# Designing an antibody against a Nocardia DUF4254 protein

The starting design is an antibody Fv modelled against helices and a connecting loop of the DUF4254 domain-containing protein from Nocardia huaxiensis. Its heavy and light chain residues are marked HC and LC, and numbering is sequential along each chain.

Target: MKLSSELWADHRRRRLEPPAPTESAFPTGEALLSAIRNHHIDDHPLTRYANKLGTVHRLLLKIPGTRTMLGIERVELIHAIDSWARTGDPTRQSCGSLGARIDLIAETQVRAYHLLMSEDPGDPRVHAAWHDLAQLVDDYTCATAESAS

Starting design: VH: EVQLQESGPSLVKPSQTLSLTCSVTGDSRDLFSLSWIRKFPGNKLEYMGYISFFGRTFYHPSLKSRISITRDTSKNQHYLQLSSVTTEDTATYYCANLSLAYWGEGTLVTVSA VL: DIVLTQSPATLSVTPGDSVSLSCRASQSVSDDLHWYQQKSHESPRLLIKYAKTLMSGIPSRFSGSGSGTDFTLSINSVETEDFGMYFCQQSKKFPFTFGGGTKLEIK

Modelled complex:
Amino acid sequence: MKLSSELWADHRRRRLEPPAPTESAFPTGEALLSAIRNHHIDDHPLTRYANKLGTVHRLLLKIPGTRTMLGIERVELIHAIDSWARTGDPTRQSCGSLGARIDLIAETQVRAYHLLMSEDPGDPRVHAAWHDLAQLVDDYTCATAESAS
Amino acid sequence: EVQLQESGPSLVKPSQTLSLTCSVTGDSRDLFSLSWIRKFPGNKLEYMGYISFFGRTFYHPSLKSRISITRDTSKNQHYLQLSSVTTEDTATYYCANLSLAYWGEGTLVTVSA
Amino acid sequence: DIVLTQSPATLSVTPGDSVSLSCRASQSVSDDLHWYQQKSHESPRLLIKYAKTLMSGIPSRFSGSGSGTDFTLSINSVETEDFGMYFCQQSKKFPFTFGGGTKLEIK
């Protein structure tokens, strides 16, 4: 298991990097999922925000009693994504909040992985979580293709 | 397991700045975020503030003009500064993780002329 | 700020008694209410998280109940090591606040 110490070190490195203000395209769903897992994080504001949301959701599972504190950080990340979407090319707009959409992807991926590692892989909850994740990623891909094309 | 230890002067004069250090040992990689709490004479506890995982600080409104919480992640240390102290700031000061599951031993700071 | 009122202020009991300690919030904190024990010359010890969740290593004689504004910490068959102060704490709304405490003492 990738423990919190690796997550802390990774976040220190990334916390000091400025956002890349000239990003012109949406990351793929695969790039978002990779960033949420803390595997590969492209030099793009959205993948950096997604990586932090993945960290927030993992910490919410690991450290009881941090719900409000991490909730504040979660809301600020959602707002940062939405601000990025609004200040760019108007064609980057998507239906609803892009931040809420990416947050739900991050939450669902973290939950699905947690269930897989904690439960029998044949448990219906594992399958349901991965199915939900696939749908959310498809929805993201459709929404950002319409905005970016 | 993590261990937390407060250190700093036990006596501070009024109008000076109270400065405390919290040293984190053990599996400290989970503790970029930290809380400061104080216990007044008479067993009243006050949550003073915290520094989040991403470095943002949150302070109790009554302390906001006088408090500073910082950290040095390379040393696994967190710092509390409380300026312009009065005798009302006499208390035992604790550092703790955000969930308040791990607490330091506490250090008594007396503010006296 | 959310005010937490604990009662009674002092509870005198004999080992073996079962007791309940009350914490009342001035507004709803949902289940964001936590219980701590503090013995003389020690740091606070987290007993129960989110109103009802017993922390690892805490004896099963401790339990928590309630939600919203009214919360109870119960100790079934008090043991001599249980004497000390008990605090509730809310984490629903910043600034987080503690109750005034209940002293559990030997009769």

The heavy chain covers the helices, with HC F54 against target K52, V56, E73 and L77, and HC R56 salt-bridged to target E76. The light chain meets the loop at target P64 and G65, while LC D31 and D32 pair with target R67. All structures and binding outcomes here are computed, not measured.

## 1. HC S99N, LC S91N

Q: If built, would the HC S99N, LC S91N mutant outbind the starting design?

A: Most likely, yes, by prediction, so it becomes the template, the best design so far. The asparagines add hydrogen bonds to the target backbone, HC N99 at P64 and LC N91 at G65, although LC D32 loses its salt bridge. Amides may reach this loop better than serines, but neither substitution is tested alone.

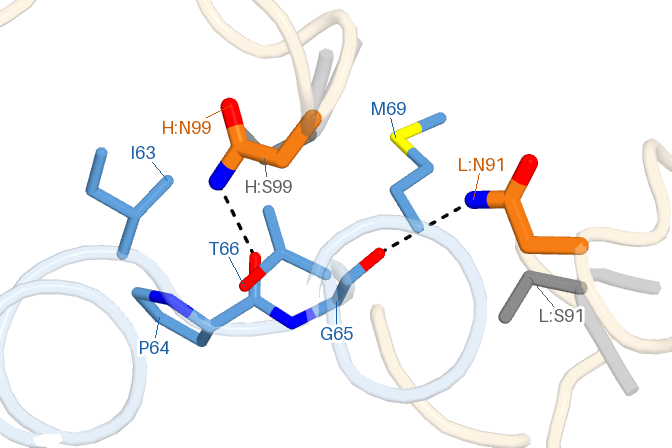
HC S99N and LC S91N, old side chains gray and new orange, with target I63, P64, G65, T66 and M69 in blue. Only one of the repeated predictions is pictured each time, with dashes for its possible hydrogen bonds; the discussion ignores those that don't recur across predictions.

## 2. HC F32L, F53W, L100Y, LC Y50R

Q: Do HC F32L, F53W and L100Y with LC Y50R make the binder stick better?

A: Yes, predicted binding improves greatly, making this the template. The pose shifts, and previously idle positions engage: HC L32 meets target T55, V56 and E73, and HC Y100 meets target L59. HC W53 lies against target Y49, K52 and L77, whereas the phenylalanine touched T55 and L59. Broader coverage of the helices may outweigh placing LC R50 near the like charge of target R67.

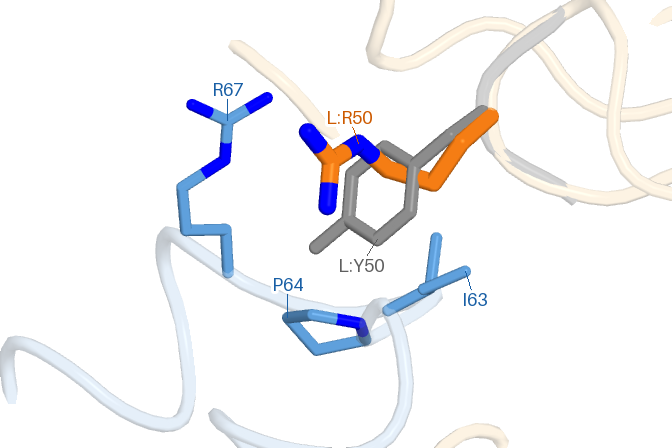
LC Y50R with target I63, P64 and R67, the old binder overlaid on the new pose.

## 3. HC S35G, Y50R, S52G, G55D

Q: Would HC S35G, Y50R, S52G and G55D strengthen the grip?

A: No, the predicted grip is far weaker. In the template, HC Y50 rests on target M69 and HC S52 hydrogen-bonds to target E76. The mutant cannot be placed reliably, so contacts cannot identify the cause.

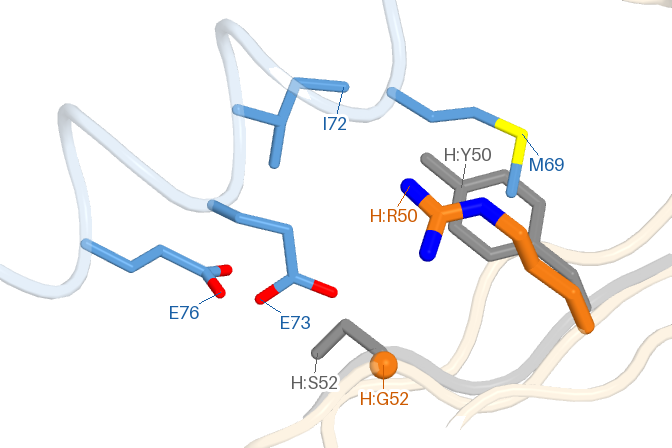
HC Y50R and S52G overlaid on the template pose, with target M69, I72, E73 and E76.

## 4. LC F94L

Q: Would an LC F94L mutant beat the template?

A: Probably not; they are predicted to be even, and the template stays. The phenylalanine makes no steady contact and the leucine only grazes target I72, which HC F58 stops touching.

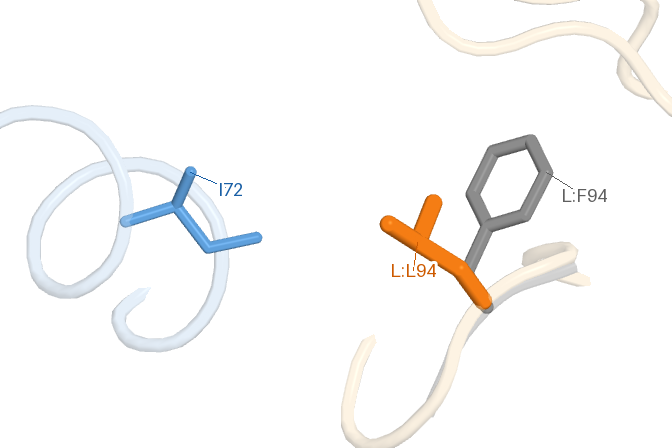
LC F94L with target I72.

## 5. HC S52T

Q: Does HC S52T help the binder stick?

A: Yes, computed binding improves, and the substitution joins the template. Threonine keeps serine's hydrogen bond to target E76 and adds packing against E73 and E76, while HC L32 gains target K52. The extra methyl group probably fills space without sacrificing the hydroxyl.

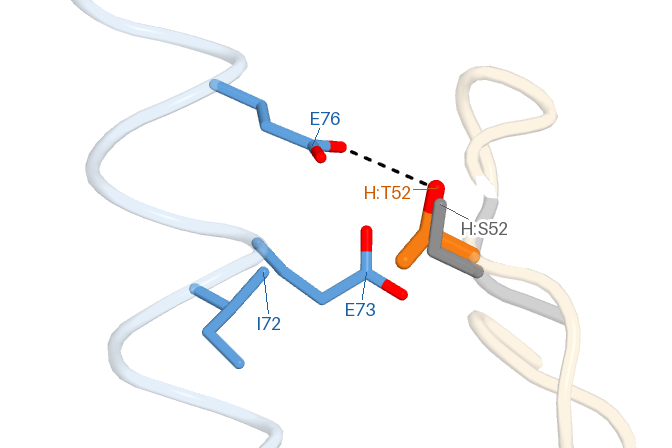
HC S52T with target I72, E73 and E76.

## 6. HC L32V, F54Q, Y100F, LC R50T

Q: Would HC L32V, F54Q and Y100F with LC R50T tighten the hold?

A: No, the modelled hold weakens sharply. HC V32 loses target K52 and T55, HC Q54 keeps only target E76, and LC T50 keeps only target P64. HC F100 still touches target L59, but HC R29 and D30 lose hydrogen bonds. Thinner packing is a plausible cause, though no single substitution can be blamed.

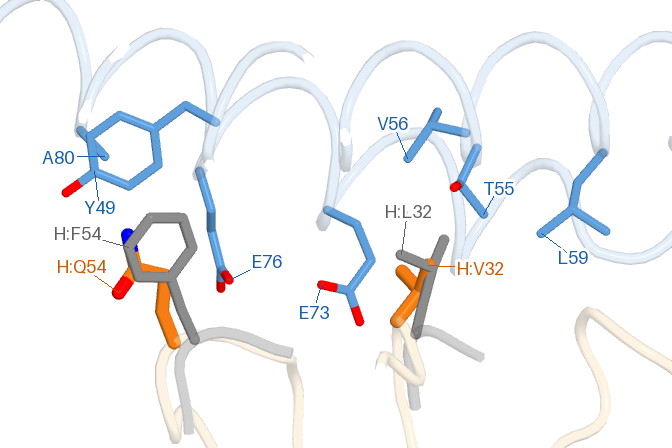
HC L32V and F54Q with target Y49, T55, V56, E73 and E76.

## 7. LC D32Y

Q: If built, would LC D32Y outbind the template?

A: Probably not; it is predicted to fall far short. Tyrosine lies against target R67 where aspartate formed a salt bridge. LC D31 also loses its bridge, and LC R50 loses target I63. Beyond removing a charge, the bulky ring may disturb its neighbours.

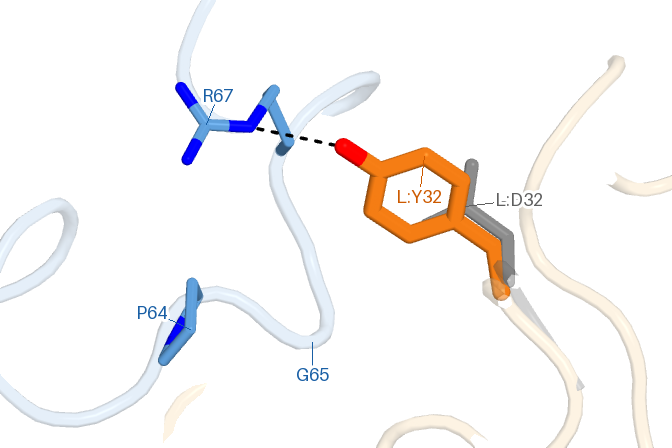
LC D32Y with target P64, G65 and R67.

## 8. HC R29E

Q: Does HC R29E make the binder stick better?

A: No, predicted binding worsens. Glutamate trades hydrogen bonds with target N38 and K52 for bonding to T55 and a salt bridge with R58. Meanwhile HC D30 loses target N38 and T55, suggesting that the adjacent acids compete for the same patch.

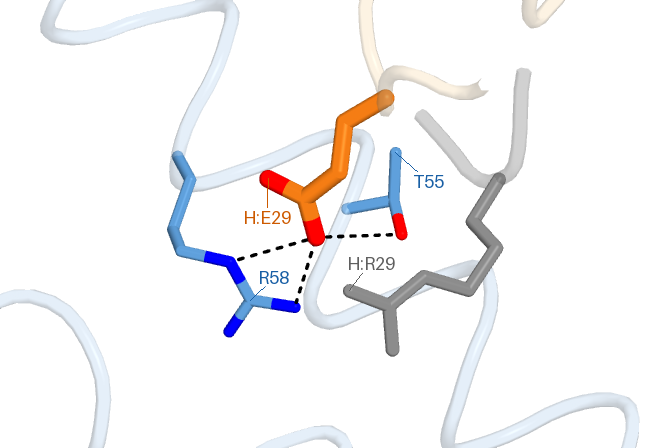
HC R29E with target T55 and R58, the old binder overlaid on the new pose.

## 9. HC D30Q, LC D31Y, D32Q, H34T

Q: Would HC D30Q with LC D31Y, D32Q and H34T strengthen the grip?

A: No, the computed grip weakens. HC Q30 only brushes target N38, T55 and R58, which aspartate bonded to. The salt bridges to target R67 vanish and LC T34 scarcely reaches target G65, though LC Q32 hydrogen-bonds to target T68. These polar losses may add up, but their shares are unknown.

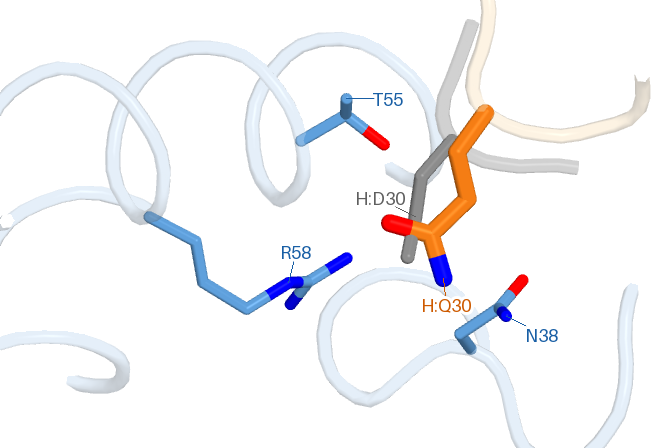
HC D30Q with target N38, T55 and R58.

## 10. HC L98P

Q: Would an HC L98P mutant beat the template?

A: Probably not; it falls short in the prediction. Both residues merely skim target T66 and M69, so contacts do not explain this. Proline may constrain the backbone of CDR-H3.

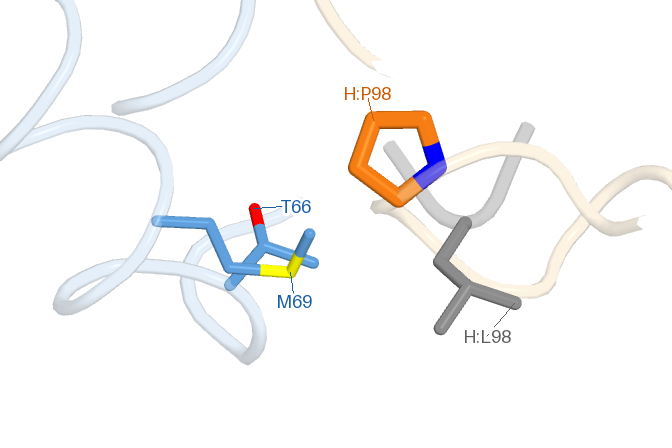
HC L98P with target T66 and M69.

## 11. HC F54L

Q: Does HC F54L help the binder stick?

A: Yes, predicted binding improves, and this mutant becomes the template. Leucine keeps target E76 and L77 while giving up Y49 and A80. Contacts alone do not explain the gain; a smaller hydrophobic side chain may fit the helix more comfortably.

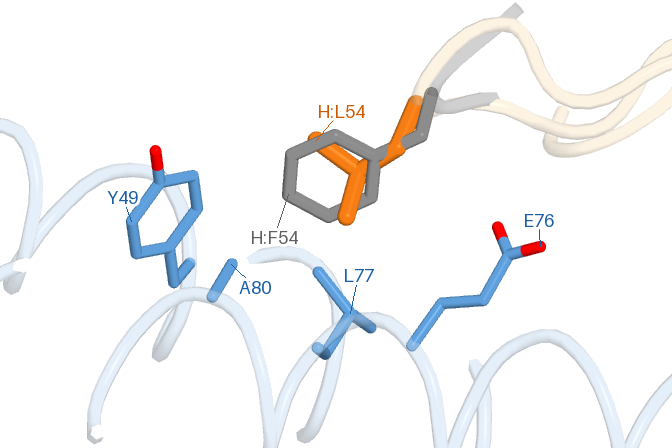
HC F54L with target Y49, E76, L77 and A80.

## 12. HC T52Q, Y100G

Q: Would HC T52Q and Y100G tighten the hold?

A: No, the predicted hold is far weaker, and the mutant's placement is uncertain. Glutamine may be too long for threonine's spot beside target E73 and E76, and glycine removes the ring that covers target L59. Either or both could be responsible.

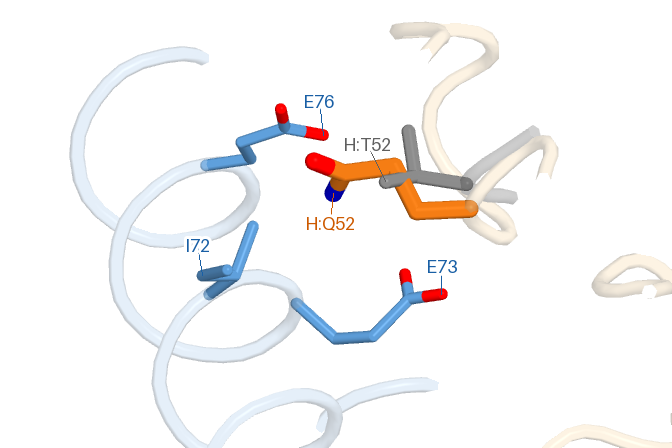
HC T52Q overlaid on the template pose, with target I72, E73 and E76.

## 13. LC K92R

Q: If built, would LC K92R outbind the template?

A: Probably not; they are modelled as even, so lysine stays. The hydrogen bond to target T68 uses the binder's backbone and survives the swap. Arginine brings its charge near target R67 at no evident cost.

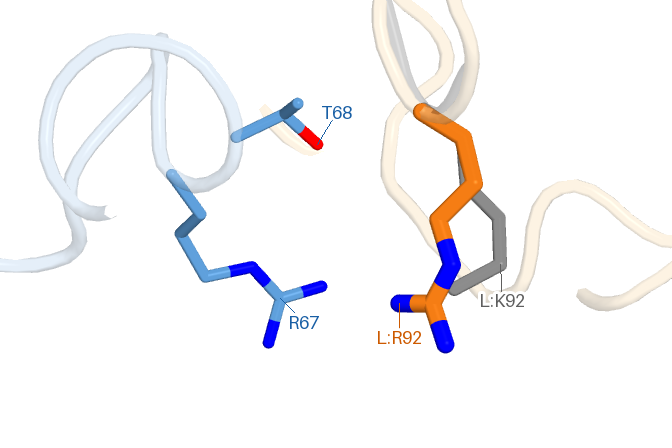
LC K92R with target R67 and T68.

## 14. HC R29P, F58W, LC D31R, T53S

Q: Do HC R29P and F58W with LC D31R and T53S make the binder stick better?

A: No, computed binding is far worse. HC W58 keeps target I72 and adds a hydrogen bond to E76. However, HC P29, LC R31 and LC S53 all disengage, and HC D30 exchanges target N38 and R58 for K52. Together these losses probably outweigh the gains.

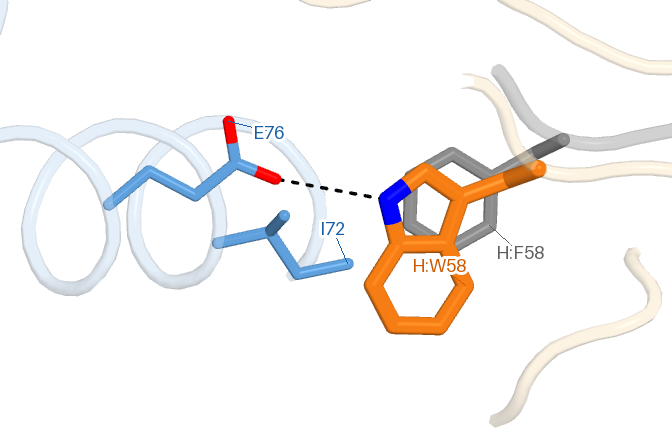
HC F58W with target I72 and E76.

## 15. LC D31Q

Q: Would LC D31Q strengthen the grip?

A: No, predicted binding stays roughly where it was, and the template is kept. LC positions 31 and 32 both lose their salt bridges to target R67, and LC R50 loses some contact, while HC L98 settles against target M69. Those bridges may therefore matter less than they appear to, which points to bulk as the trouble with LC D32Y.

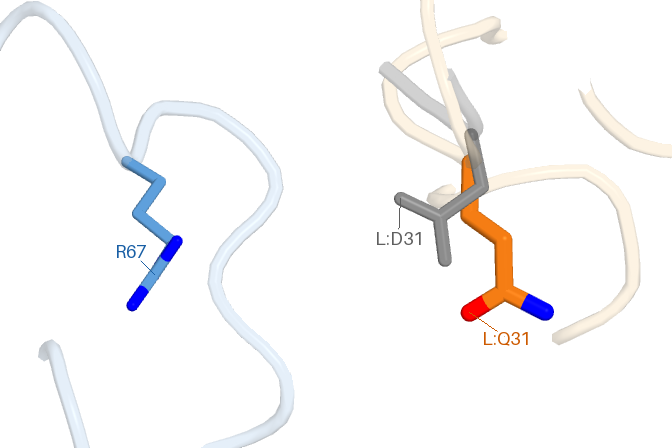
LC D31Q with target R67.

## The resulting design

The best design is mutant 11, predicted to bind far better than the start, with a confidently modelled interface. It carries HC F32L, S52T, F53W, F54L, S99N and L100Y, plus LC Y50R and S91N.

Final design: VH: EVQLQESGPSLVKPSQTLSLTCSVTGDSRDLLSLSWIRKFPGNKLEYMGYITWLGRTFYHPSLKSRISITRDTSKNQHYLQLSSVTTEDTATYYCANLNYAYWGEGTLVTVSA VL: DIVLTQSPATLSVTPGDSVSLSCRASQSVSDDLHWYQQKSHESPRLLIKRAKTLMSGIPSRFSGSGSGTDFTLSINSVETEDFGMYFCQQNKKFPFTFGGGTKLEIK

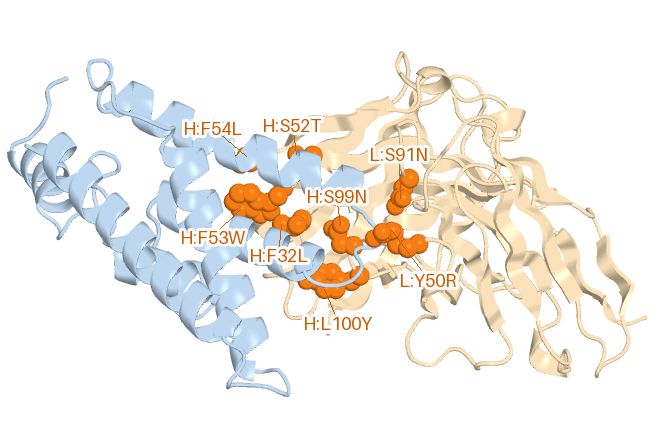
The final complex, target pale blue and binder pale orange, with side chains changed from the start as orange spheres.

## What this target wants

Along the helices, the predictions favor hydrophobic side chains of fitting size: HC L32 at target T55 and V56, HC W53 at target Y49 and L77, HC L54 at target E76 and L77, and HC Y100 at target L59. Beside target E76 they favor the compact, hydroxyl-bearing HC T52. Only HC T52 and L54 show their benefit individually.

Around that core, the favored design is polar. HC R29 and D30 engage the target's N38, K52, T55 and R58 patch, HC R56 pairs with target E76, and HC N99, LC H34 and LC N91 hydrogen-bond to the target loop.

The predictions tolerate LC D31Q, K92R and F94L, but disfavor tyrosine at LC 32, glutamate at HC 29, proline at HC 98, and combined substitutions that strip away packing or polar contacts.